The target is a DUF3303 domain-containing protein from Chromatiales, and the stretch modelled here may be only one domain of it. The binder is an antibody Fv, a heavy and a light variable domain. Residues carrying H: or L: belong to the binder's heavy or light chain, and residues without a prefix belong to the target. Numbers run sequentially along each chain.

Target sequence: MKYLITISSRIGTEVPKPNDPPKLFAAVQAWNQLGLDEGRFDCVYGFSAGRGGVSIVNADSHEDLMRILRSSPMYHFANYDIQSLCDINTFWDIHLEAIS

Starting binder, heavy then light chain: VH: QVQLVQSGAEVKKPGSSVKVSCKASGGSPLLSSDSWVRQAPGQGLEWMGGIANFFGYINYAQKFQGRVTITADESTSTAYMELSSLRSEDTAVYYCARFDLVGFLRKDSDDDLGWIWGQGTTVTVSS VL: QSALTQPASVSASPGQSITISCTGTSSDIGDYGFVSWYQQHPGKAPKLLIFDDNFRQSGVSHRFSGSKSGNTASLTISGLQAEDEADYYCSSDEGWIKMVFGTGTKVTVL

This is the structural model for those sequences.
Amino acid sequence: MKYLITISSRIGTEVPKPNDPPKLFAAVQAWNQLGLDEGRFDCVYGFSAGRGGVSIVNADSHEDLMRILRSSPMYHFANYDIQSLCDINTFWDIHLEAIS
Amino acid sequence: QVQLVQSGAEVKKPGSSVKVSCKASGGSPLLSSDSWVRQAPGQGLEWMGGIANFFGYINYAQKFQGRVTITADESTSTAYMELSSLRSEDTAVYYCARFDLVGFLRKDSDDDLGWIWGQGTTVTVSS
Amino acid sequence: QSALTQPASVSASPGQSITISCTGTSSDIGDYGFVSWYQQHPGKAPKLLIFDDNFRQSGVSHRFSGSKSGNTASLTISGLQAEDEADYYCSSDEGWIKMVFGTGTKVTVL
């Protein structure tokens, strides 16, 4: 199953402060690259204006997706917006049939 | 597969310190989190503290604040826990546990996931 | 930092099902905690059965299942067997920032 993940930065006093931000950024890069190499992520992009990004994640269930996202080095610093995706041709076939 | 091997049993006198090592093999030293847990004879499991290696965050349980020091050596993949000012009630088995952040990224692994535990280190504090 | 609350003991006959509760606060278990369950036989190290609320560790029997609702997590052991007689601990981890253990439950097979 494919999921569109939109990532935004969390802001507030309840968010832990990283002791070593360059180390965190390197960890996120390595984690993302492994996910791409393993085929768990179809793509990973940052917003050009910053403060977030987007990815398409392959997961076998909603629970599998949750475990993937919770294992991210960014987990405590991010909010996630999750949308399930379907095949676009199947989408059109179903909707065309429904209005016929 | 992540595996953890801890240092051997120790006998200590009251007022001294003990330093327990935990050497990891497999997994990623950077993309991991370590916890230290102890169990006194006939008692439950008690969290002492932990470290998120991927951003250097260390958190100690309030009970042990000021007596426990958690460190890591990335070049040897070894974590350490040092407990100072030992008392008889510090007699316990001390465990390290590691969570591997990359475990759910690998599709074709039969590896155990979640918290992986070391074998434990018995520390006896007696006069 | 308070321990999670578990019943001190639970007993049942072979073949029956039991449920062990693990209760904390919203900050311990509720919206942010990931619950694990451990089995410990006398003189042995704890063995991880369930993590992330309901994910069974490799090689763990499907007789063991975990669930979470509100501030309470539950471990269910179906088809109780003699070797299930042990101490059981829950834990909650708050995304590697802190961890807390339950008080422990002794399971007796009658």

The structures are computed, and each effect comes from comparing how a structure prediction model rates the interfaces; nothing here is measured.

The site is built mainly from two helical stretches of the target, P21 to E38 and R67 to F77, with loops around P16 to D20 and G39 to F41 at its edges. It is mixed in character. A27, W31 and L34 offer a nonpolar face, while K23, R67 and R70 carry positive charge. In the starting design, CDR-H1 leucines H:L30 and H:L31 lie against K23, A27 and W31. CDR-H2 runs along K23, L24 and the N19 loop, with H:F55 among P18, L24 and F77. CDR-H3 crosses the middle, where H:L105 sits against W31, L34, G35 and F41. The light chain covers the second helix, and its acids L:D52 and L:D93 form salt bridges with R70.

**Trial 1: L:W96Y**

This mutation is in CDR-L3, where L:W96 packs against R70, S71 and H76. Once L:W96Y is made, the binder is predicted to grip the target more tightly than the starting design does, and the variant becomes the working design. The listed contacts do not explain this. L:Y96 keeps only H76, and on the heavy chain H:L30 loses its packing on K23 and A27 while H:N53 loses a backbone hydrogen bond to K23. Tyrosine is smaller than tryptophan and still aromatic, but that alone does not account for the gain.

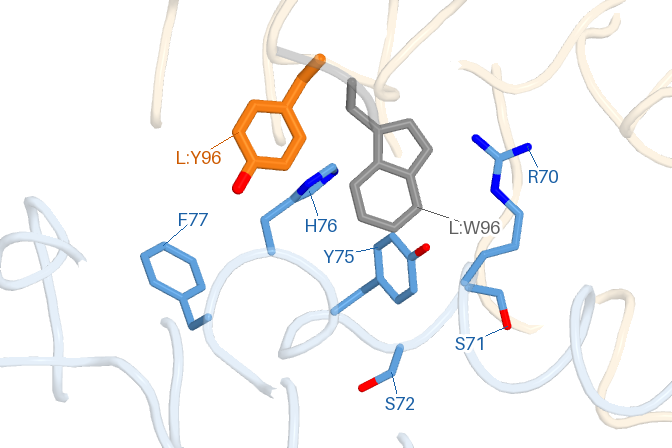
Close-up of L:W96Y, with the old side chain gray, the new one orange and target residues R70, S71, S72, Y75, H76 and F77 blue. These views use one predicted model apiece and draw its polar contacts as dashes; the text follows the consensus of the predictions, so the two can differ.

**Trial 2: L:G95W**

The neighbouring CDR-L3 residue, L:G95, has no side chain to offer and makes only marginal contact with R70. L:G95W is likely a setback, by prediction, and the working design stays as it is. L:W95 does pack on Y75 and H76, L:Y96 gains a hydrogen bond to R70, and H:L30 regains K23 and A27. Against that, H:F54 leaves L24, H:F99 leaves R70, and H:K107 drops its hydrogen bond to the backbone of G39. A plausible reading is that so large a side chain costs more in the surrounding contacts than it earns.

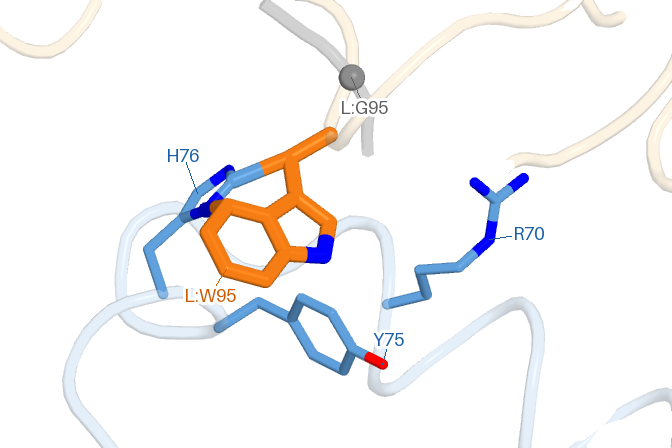
Close-up of L:G95W with target residues R70, Y75 and H76.

**Trial 3: H:F55D with L:G95N**

Two mutations come together here. In CDR-H2, H:F55 packs on P18, K23, L24 and F77; in CDR-L3, L:G95 still makes only slight contact with R70. All told, the double variant is predicted to bind the target more strongly, and both mutations enter the working design. H:D55 gives up F77 and K23, but its side chain hydrogen-bonds to the backbone of N19 and D20, and its own backbone also bonds with both residues. L:N95 packs on H76. The new polar contacts at H:55 may be what helps, since this loop has backbone groups to satisfy, but the pair is not separated here.

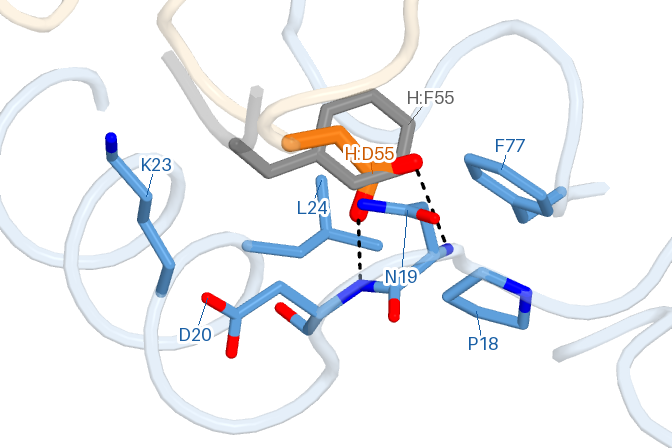
Close-up of H:F55D with target residues P18, N19, D20, K23, L24 and F77.

**Trial 4: H:D55N with H:L105T**

H:D55 now holds the N19 and D20 loop through the hydrogen bonds just described, and also packs on P18, N19 and L24. H:L105, in CDR-H3, fills the nonpolar patch of W31, L34, G35 and F41. Entry H:D55N with H:L105T — effect: strongly unfavorable for binding, as predicted. The working design is kept. H:N55 retains a backbone hydrogen bond with D20 and packing on L24, but no side-chain hydrogen bond. H:T105 touches only W31. Lost charge at one site and lost nonpolar bulk at the other could each contribute, and the trial cannot apportion the damage.

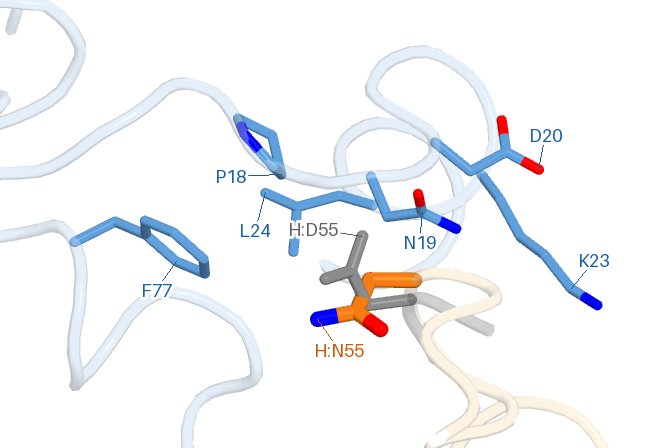
Close-up of H:D55N with target residues P18, N19, D20, K23, L24 and F77.

**Trial 5: H:D55L**

Here H:D55 is changed alone, so its hydrogen bonds to N19 and D20 are tested directly. The H:D55L variant, modelled in complex with the target, is seemingly a far weaker binder, and it is not carried forward. H:L55 packs on F77 and keeps none of the aspartate's contacts. Nearby, the backbone pairing of H:F54 with L24 and the backbone hydrogen bond of H:N53 to K23 also disappear. The likely reason is that a leucine side chain cannot form hydrogen bonds, so the polar loop goes unanswered.

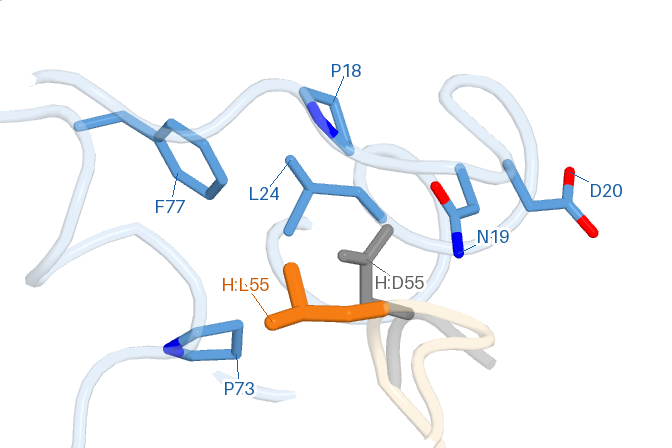
Close-up of H:D55L with target residues P18, N19, D20, L24, P73 and F77.

**Trial 6: H:G56D with H:V102T**

H:G56, next along CDR-H2, makes a backbone hydrogen bond to N19. H:V102, in CDR-H3, packs on L34. Once H:G56D and H:V102T are made, the binder is expected to grip the target more tightly than the working design does, and both are carried forward. H:D56 keeps the backbone bond to N19 and adds a salt bridge with K23, though it also sits near the like charge of D20. H:T102 still packs on L34. Elsewhere, H:R106 reaches L34 and forms a salt bridge with E38. The new pairing with K23 is a reasonable source of the gain, but H:V102T may share in it.

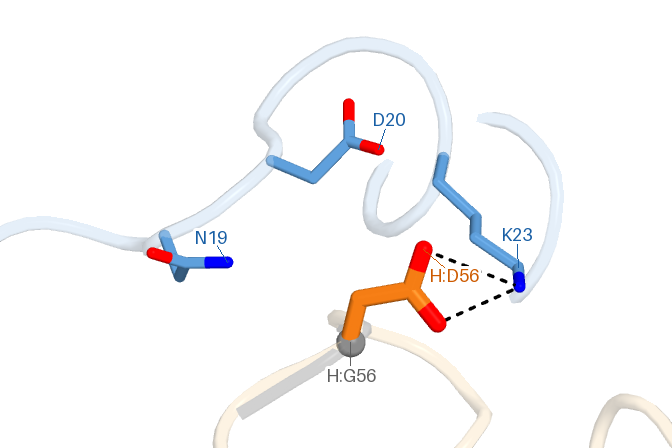
Close-up of H:G56D with target residues N19, D20 and K23.

**Trial 7: L:N95T**

L:N95 packs on H76 at the edge of the second helix. L:N95T is likely a wash, by prediction, and the working design does not change. L:T95 still packs on H76 and adds a hydrogen bond to it, while L:D52 gains packing on R67. Both side chains are small and polar, which may be why the swap matters so little.

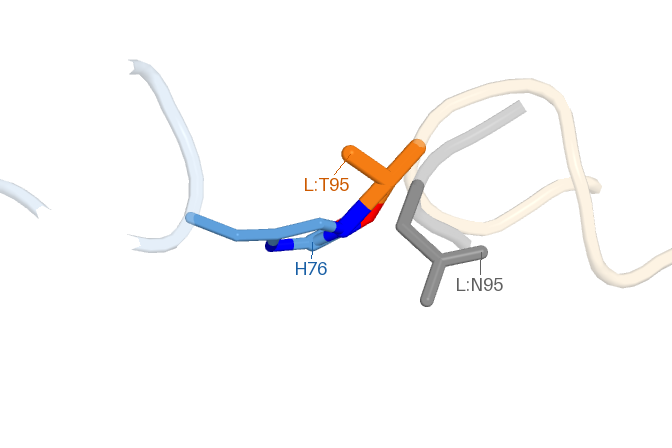
Close-up of L:N95T with target residue H76.

**Trial 8: H:F54Y with H:D55T**

H:F54 pairs backbone to backbone with L24 and packs on L24 and P73. Beside it, H:D55 packs on P18 and N19 and hydrogen-bonds with N19 and D20. All told, the double variant is predicted to bind the target far more weakly, so neither mutation is kept. H:Y54 holds its backbone pairing and P73 but loses its packing on L24. H:T55 keeps just one kind of contact, a side-chain hydrogen bond to the backbone of N19, and H:Y57 loses N19 as well. Threonine is polar but uncharged, which may make it a poor stand-in for aspartate; the part played by H:F54Y is unknown.

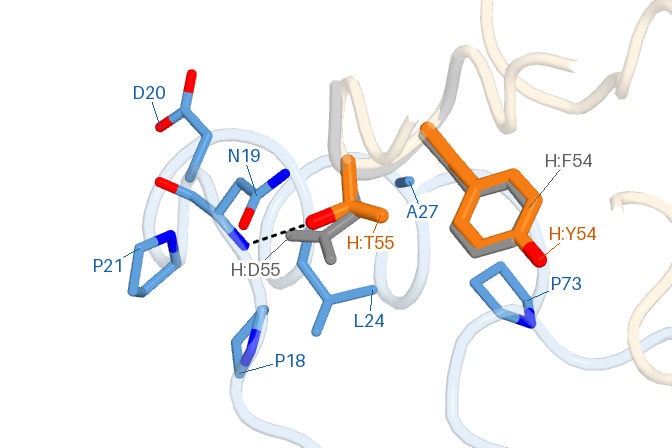
Close-up of H:D55T and H:F54Y with target residues P18, N19, D20, P21, L24, A27 and P73.

**Trial 9: L:Y96W**

This reverses the mutation of the first trial in a changed background. In the working design, the side chain of L:Y96 hydrogen-bonds to the backbone of R70 and S71 and packs on R70. Entry L:Y96W — effect: neutral for binding, as predicted. The tyrosine stays. L:W96 packs on R70 and S71 without those hydrogen bonds, while L:N95 gains one to H76. Broader aromatic contact may offset the lost polar ones, so the preference between the two rings appears to depend on context.

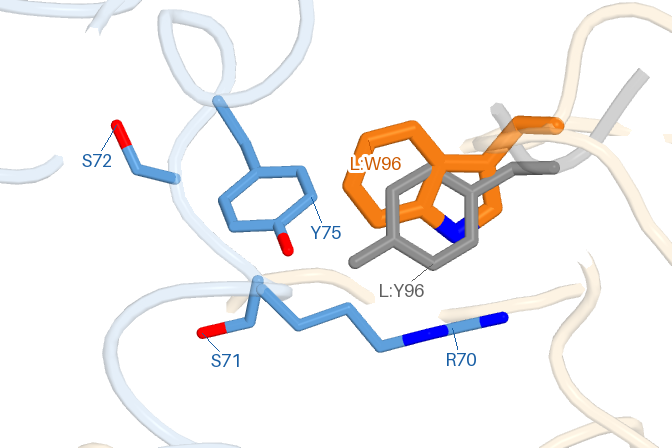
Close-up of L:Y96W with target residues R70, S71, S72 and Y75.

**Trial 10: H:K107S with L:N95Q**

H:K107, late in CDR-H3, hydrogen-bonds to the backbone of G39 and packs on R40. L:N95 packs on H76. The double variant, modelled in complex with the target, is seemingly no different as a binder, and the working design stands. H:S107 makes a backbone hydrogen bond to E38 instead, and the side chain of L:Q95 bonds to the backbone of R70. L:Y96 loses its contacts with R70, while H:L105 gains R40 and L:I97 gains H76. Losses and gains may simply balance, though paired mutations can also mask opposite effects.

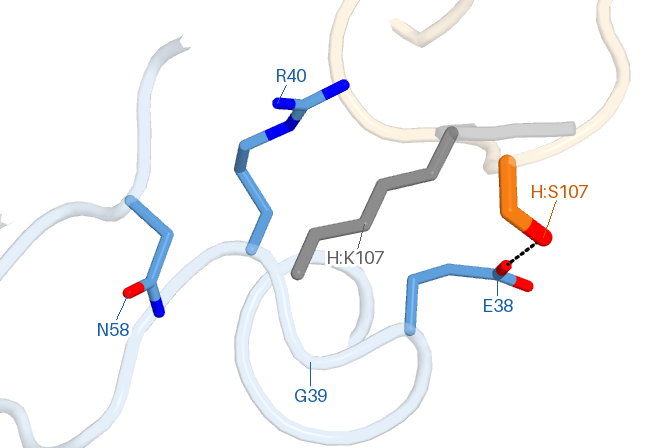
Close-up of H:K107S with target residues E38, G39, R40 and N58.

**Trial 11: H:L101F with L:D52A**

H:L101 sits centrally in CDR-H3, with backbone hydrogen bonds to W31 and S71 and packing on S71 and P73. L:D52, in CDR-L2, forms salt bridges with R67 and R70. Once both mutations are made, the binder is predicted to grip the target more loosely than the working design does, and they are dropped. H:F101 loses the bond to S71 and the packing on P73. L:A52 stays against R67 but has no charge to offer, and the salt bridges of L:D93 with R70 and H:R106 with E38 vanish too. Lost charge pairing is a likely contributor, but the larger ring at H:101 cannot be excluded.

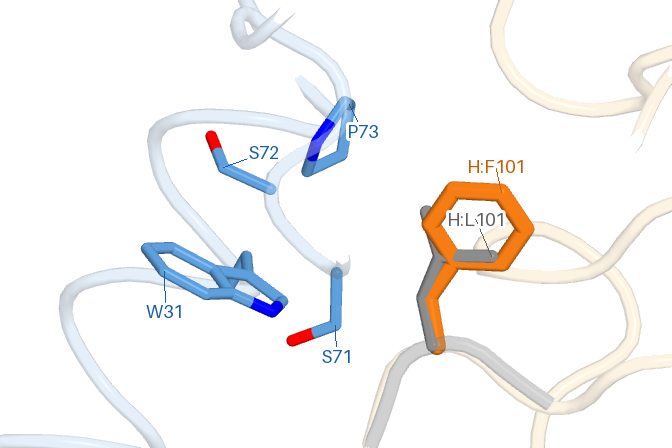
Close-up of H:L101F with target residues W31, S71, S72 and P73.

**Trial 12: H:D55I with H:L101I**

H:D55 again brings its hydrogen bonds to N19 and D20, and H:L101 its backbone bonds to W31 and S71 and its packing on S71 and P73. H:D55I with H:L101I is likely a large setback, by prediction, and the working design is unchanged. H:I101 keeps every contact of the leucine and adds packing on W31. H:I55 touches only F77, and H:F54 loses its pairing with and packing on L24. The contacts therefore point to H:55, where another nonpolar side chain cannot replace the hydrogen bonds, although the two mutations are not tested apart.

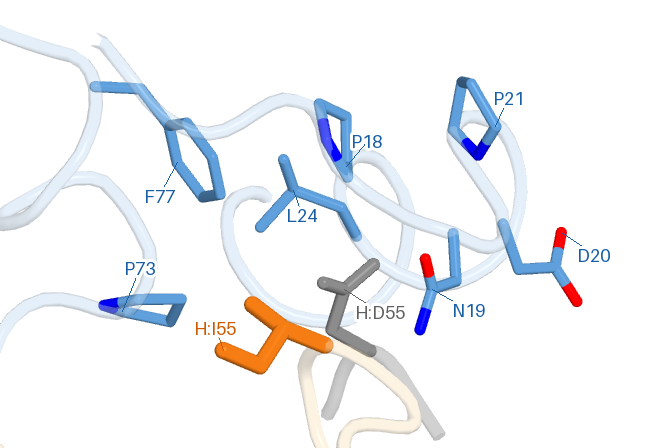
Close-up of H:D55I with target residues P18, N19, D20, P21, L24, P73 and F77.

**Trial 13: L:N95G**

L:N95 packs on H76, and this mutation removes its side chain, restoring the residue of the starting design. All told, the L:N95G variant is predicted to bind the target more strongly, and it becomes the working design. L:G95 itself has only a faint contact with H76. Around it, H:F104 gains S71 and L:F34 gains Y75, but H:R106 exchanges its salt bridge with E38 for packing, and L:Y96 loses its hydrogen bond to the backbone of R70. These mixed changes do not clearly explain the gain.

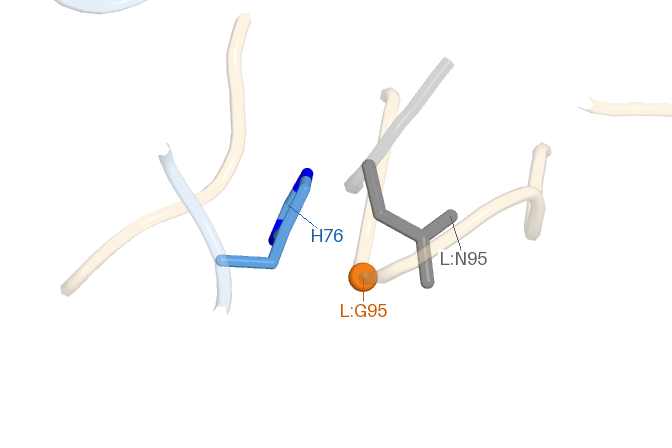
Close-up of L:N95G with target residue H76, the old binder laid onto the new pose.

**Trial 14: H:D55E with H:L101D**

One mutation lengthens the acid at H:55, which bonds to N19 and D20. The other puts an acid at H:101, where leucine packs on S71 and P73. Entry H:D55E with H:L101D — effect: strongly unfavorable for binding, as predicted. Neither is kept. H:E55 still bonds to the backbone of N19 and pairs with D20 through its own backbone, but it loses P18 and packs on F77. H:D101 keeps both backbone bonds and loses P73. The extra length of glutamate may fit the loop poorly, and a charge at H:101 may be unwelcome; the trial does not say which matters more.

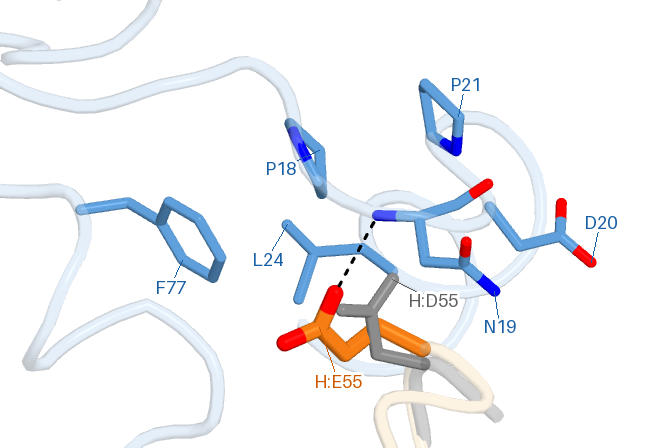
Close-up of H:D55E with target residues P18, N19, D20, P21, L24 and F77.

**Trial 15: H:L31W with H:T102E**

H:L31, in CDR-H1, packs on A27, A30 and W31 of the first helix, and H:T102 packs on L34. The double variant, modelled in complex with the target, is seemingly a much weaker binder, and the working design remains. H:W31 has no steady contact with the target at all, while H:E102 still packs on L34. H:L101 also loses its backbone bond to the target's W31. Tryptophan may be too large for the place leucine occupies, and a charge beside nonpolar L34 may add to the cost.

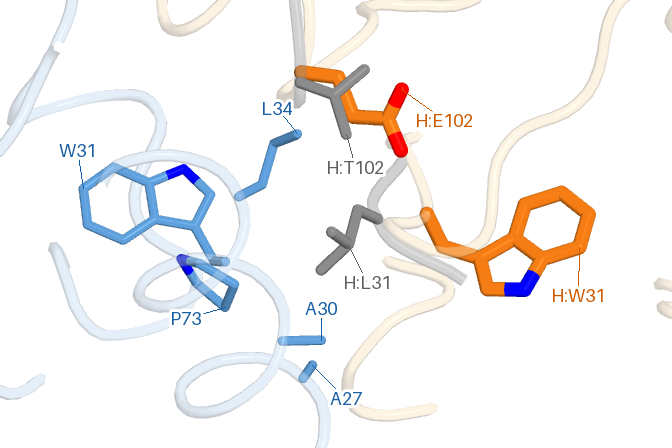
Close-up of H:L31W and H:T102E with target residues A27, A30, W31, L34 and P73.

**Trial 16: L:F34Q**

L:F34, in CDR-L1, packs on R70 and Y75. Once L:F34Q is made, the binder is expected to grip the target about as tightly as the working design does, and the phenylalanine is retained. L:Q34 keeps R70 and loses Y75, while H:L105 gains packing on R40. The aromatic ring seems dispensable here, perhaps because its contact with Y75 contributes little.

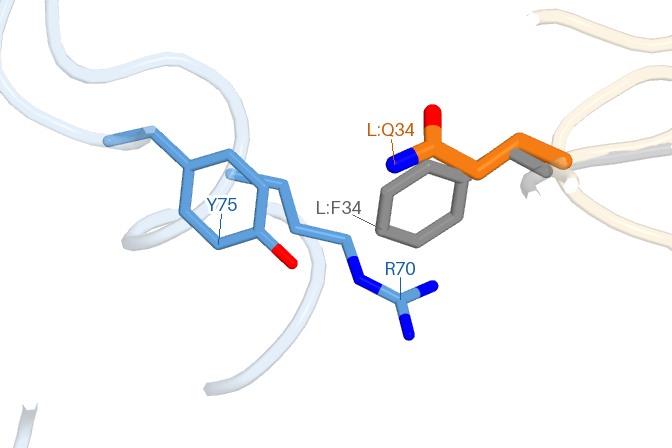
Close-up of L:F34Q with target residues R70 and Y75.

**Trial 17: H:D56K**

H:D56 forms a salt bridge with K23, packs on it, and makes a backbone hydrogen bond to N19, with D20 close by. H:D56K is likely a setback, by prediction, and the aspartate stays. H:K56 keeps the backbone bond and forms a salt bridge with D20 instead, but it now packs against K23, a like charge. H:N53 also loses its backbone bond to K23. Repulsion from K23 plausibly outweighs the new pairing with D20.

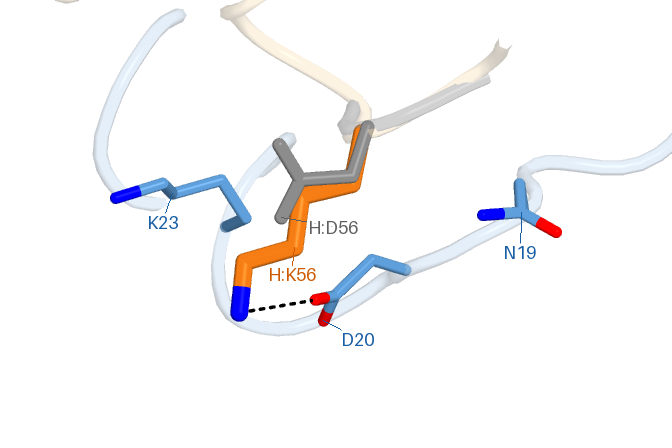
Close-up of H:D56K with target residues N19, D20 and K23.

**What the target wants**

The overall best is the variant reached by L:N95G. It differs from the starting design by H:F55D, H:G56D, H:V102T and L:W96Y, and is predicted to bind far more strongly than that design.

Final binder, heavy then light chain: VH: QVQLVQSGAEVKKPGSSVKVSCKASGGSPLLSSDSWVRQAPGQGLEWMGGIANFDDYINYAQKFQGRVTITADESTSTAYMELSSLRSEDTAVYYCARFDLTGFLRKDSDDDLGWIWGQGTTVTVSS VL: QSALTQPASVSASPGQSITISCTGTSSDIGDYGFVSWYQQHPGKAPKLLIFDDNFRQSGVSHRFSGSKSGNTASLTISGLQAEDEADYYCSSDEGYIKMVFGTGTKVTVL

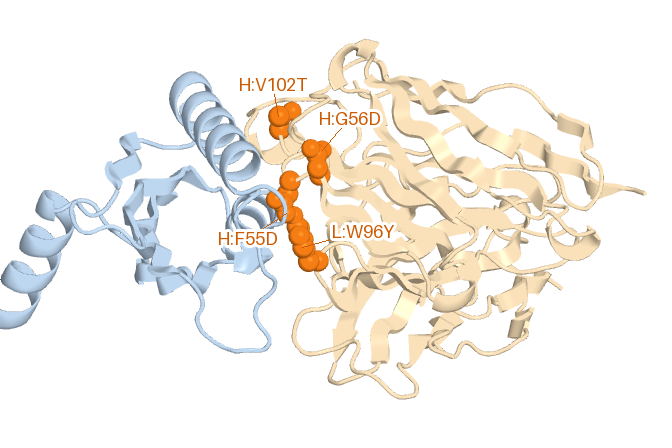
The whole final complex, target pale blue and binder pale orange, with the side chains that differ from the start as orange spheres.

The clearest lesson concerns H:55, facing the N19 and D20 loop. The predictions favor aspartate there. Leucine alone is far worse, and asparagine, threonine, isoleucine and glutamate all appear in far weaker variants, though each alongside a second mutation. At H:56, beside K23, an acid is favored over lysine; its advantage over glycine is likely but not isolated.

Against the nonpolar face of A27, W31 and L34, the predictions favor keeping leucine at H:31 and H:105 and a small, uncharged residue at H:102. Leucine also looks sound at H:101, whose backbone bonds to W31 and S71. The evidence at these four positions comes only from paired mutations. The acids L:D52 and L:D93 suit R70, but only L:D52 is tested, and not alone.

Some positions are forgiving. L:96 accepts tyrosine or tryptophan, L:34 accepts glutamine, and H:107 seems to tolerate serine. At L:95, glycine is favored over asparagine, and tryptophan is best avoided. In short, the predictions favor short acids by the K23 end, leucines over the nonpolar helix face, and little bulk near H76; they warn against nonpolar residues at H:55 and positive charge at H:56.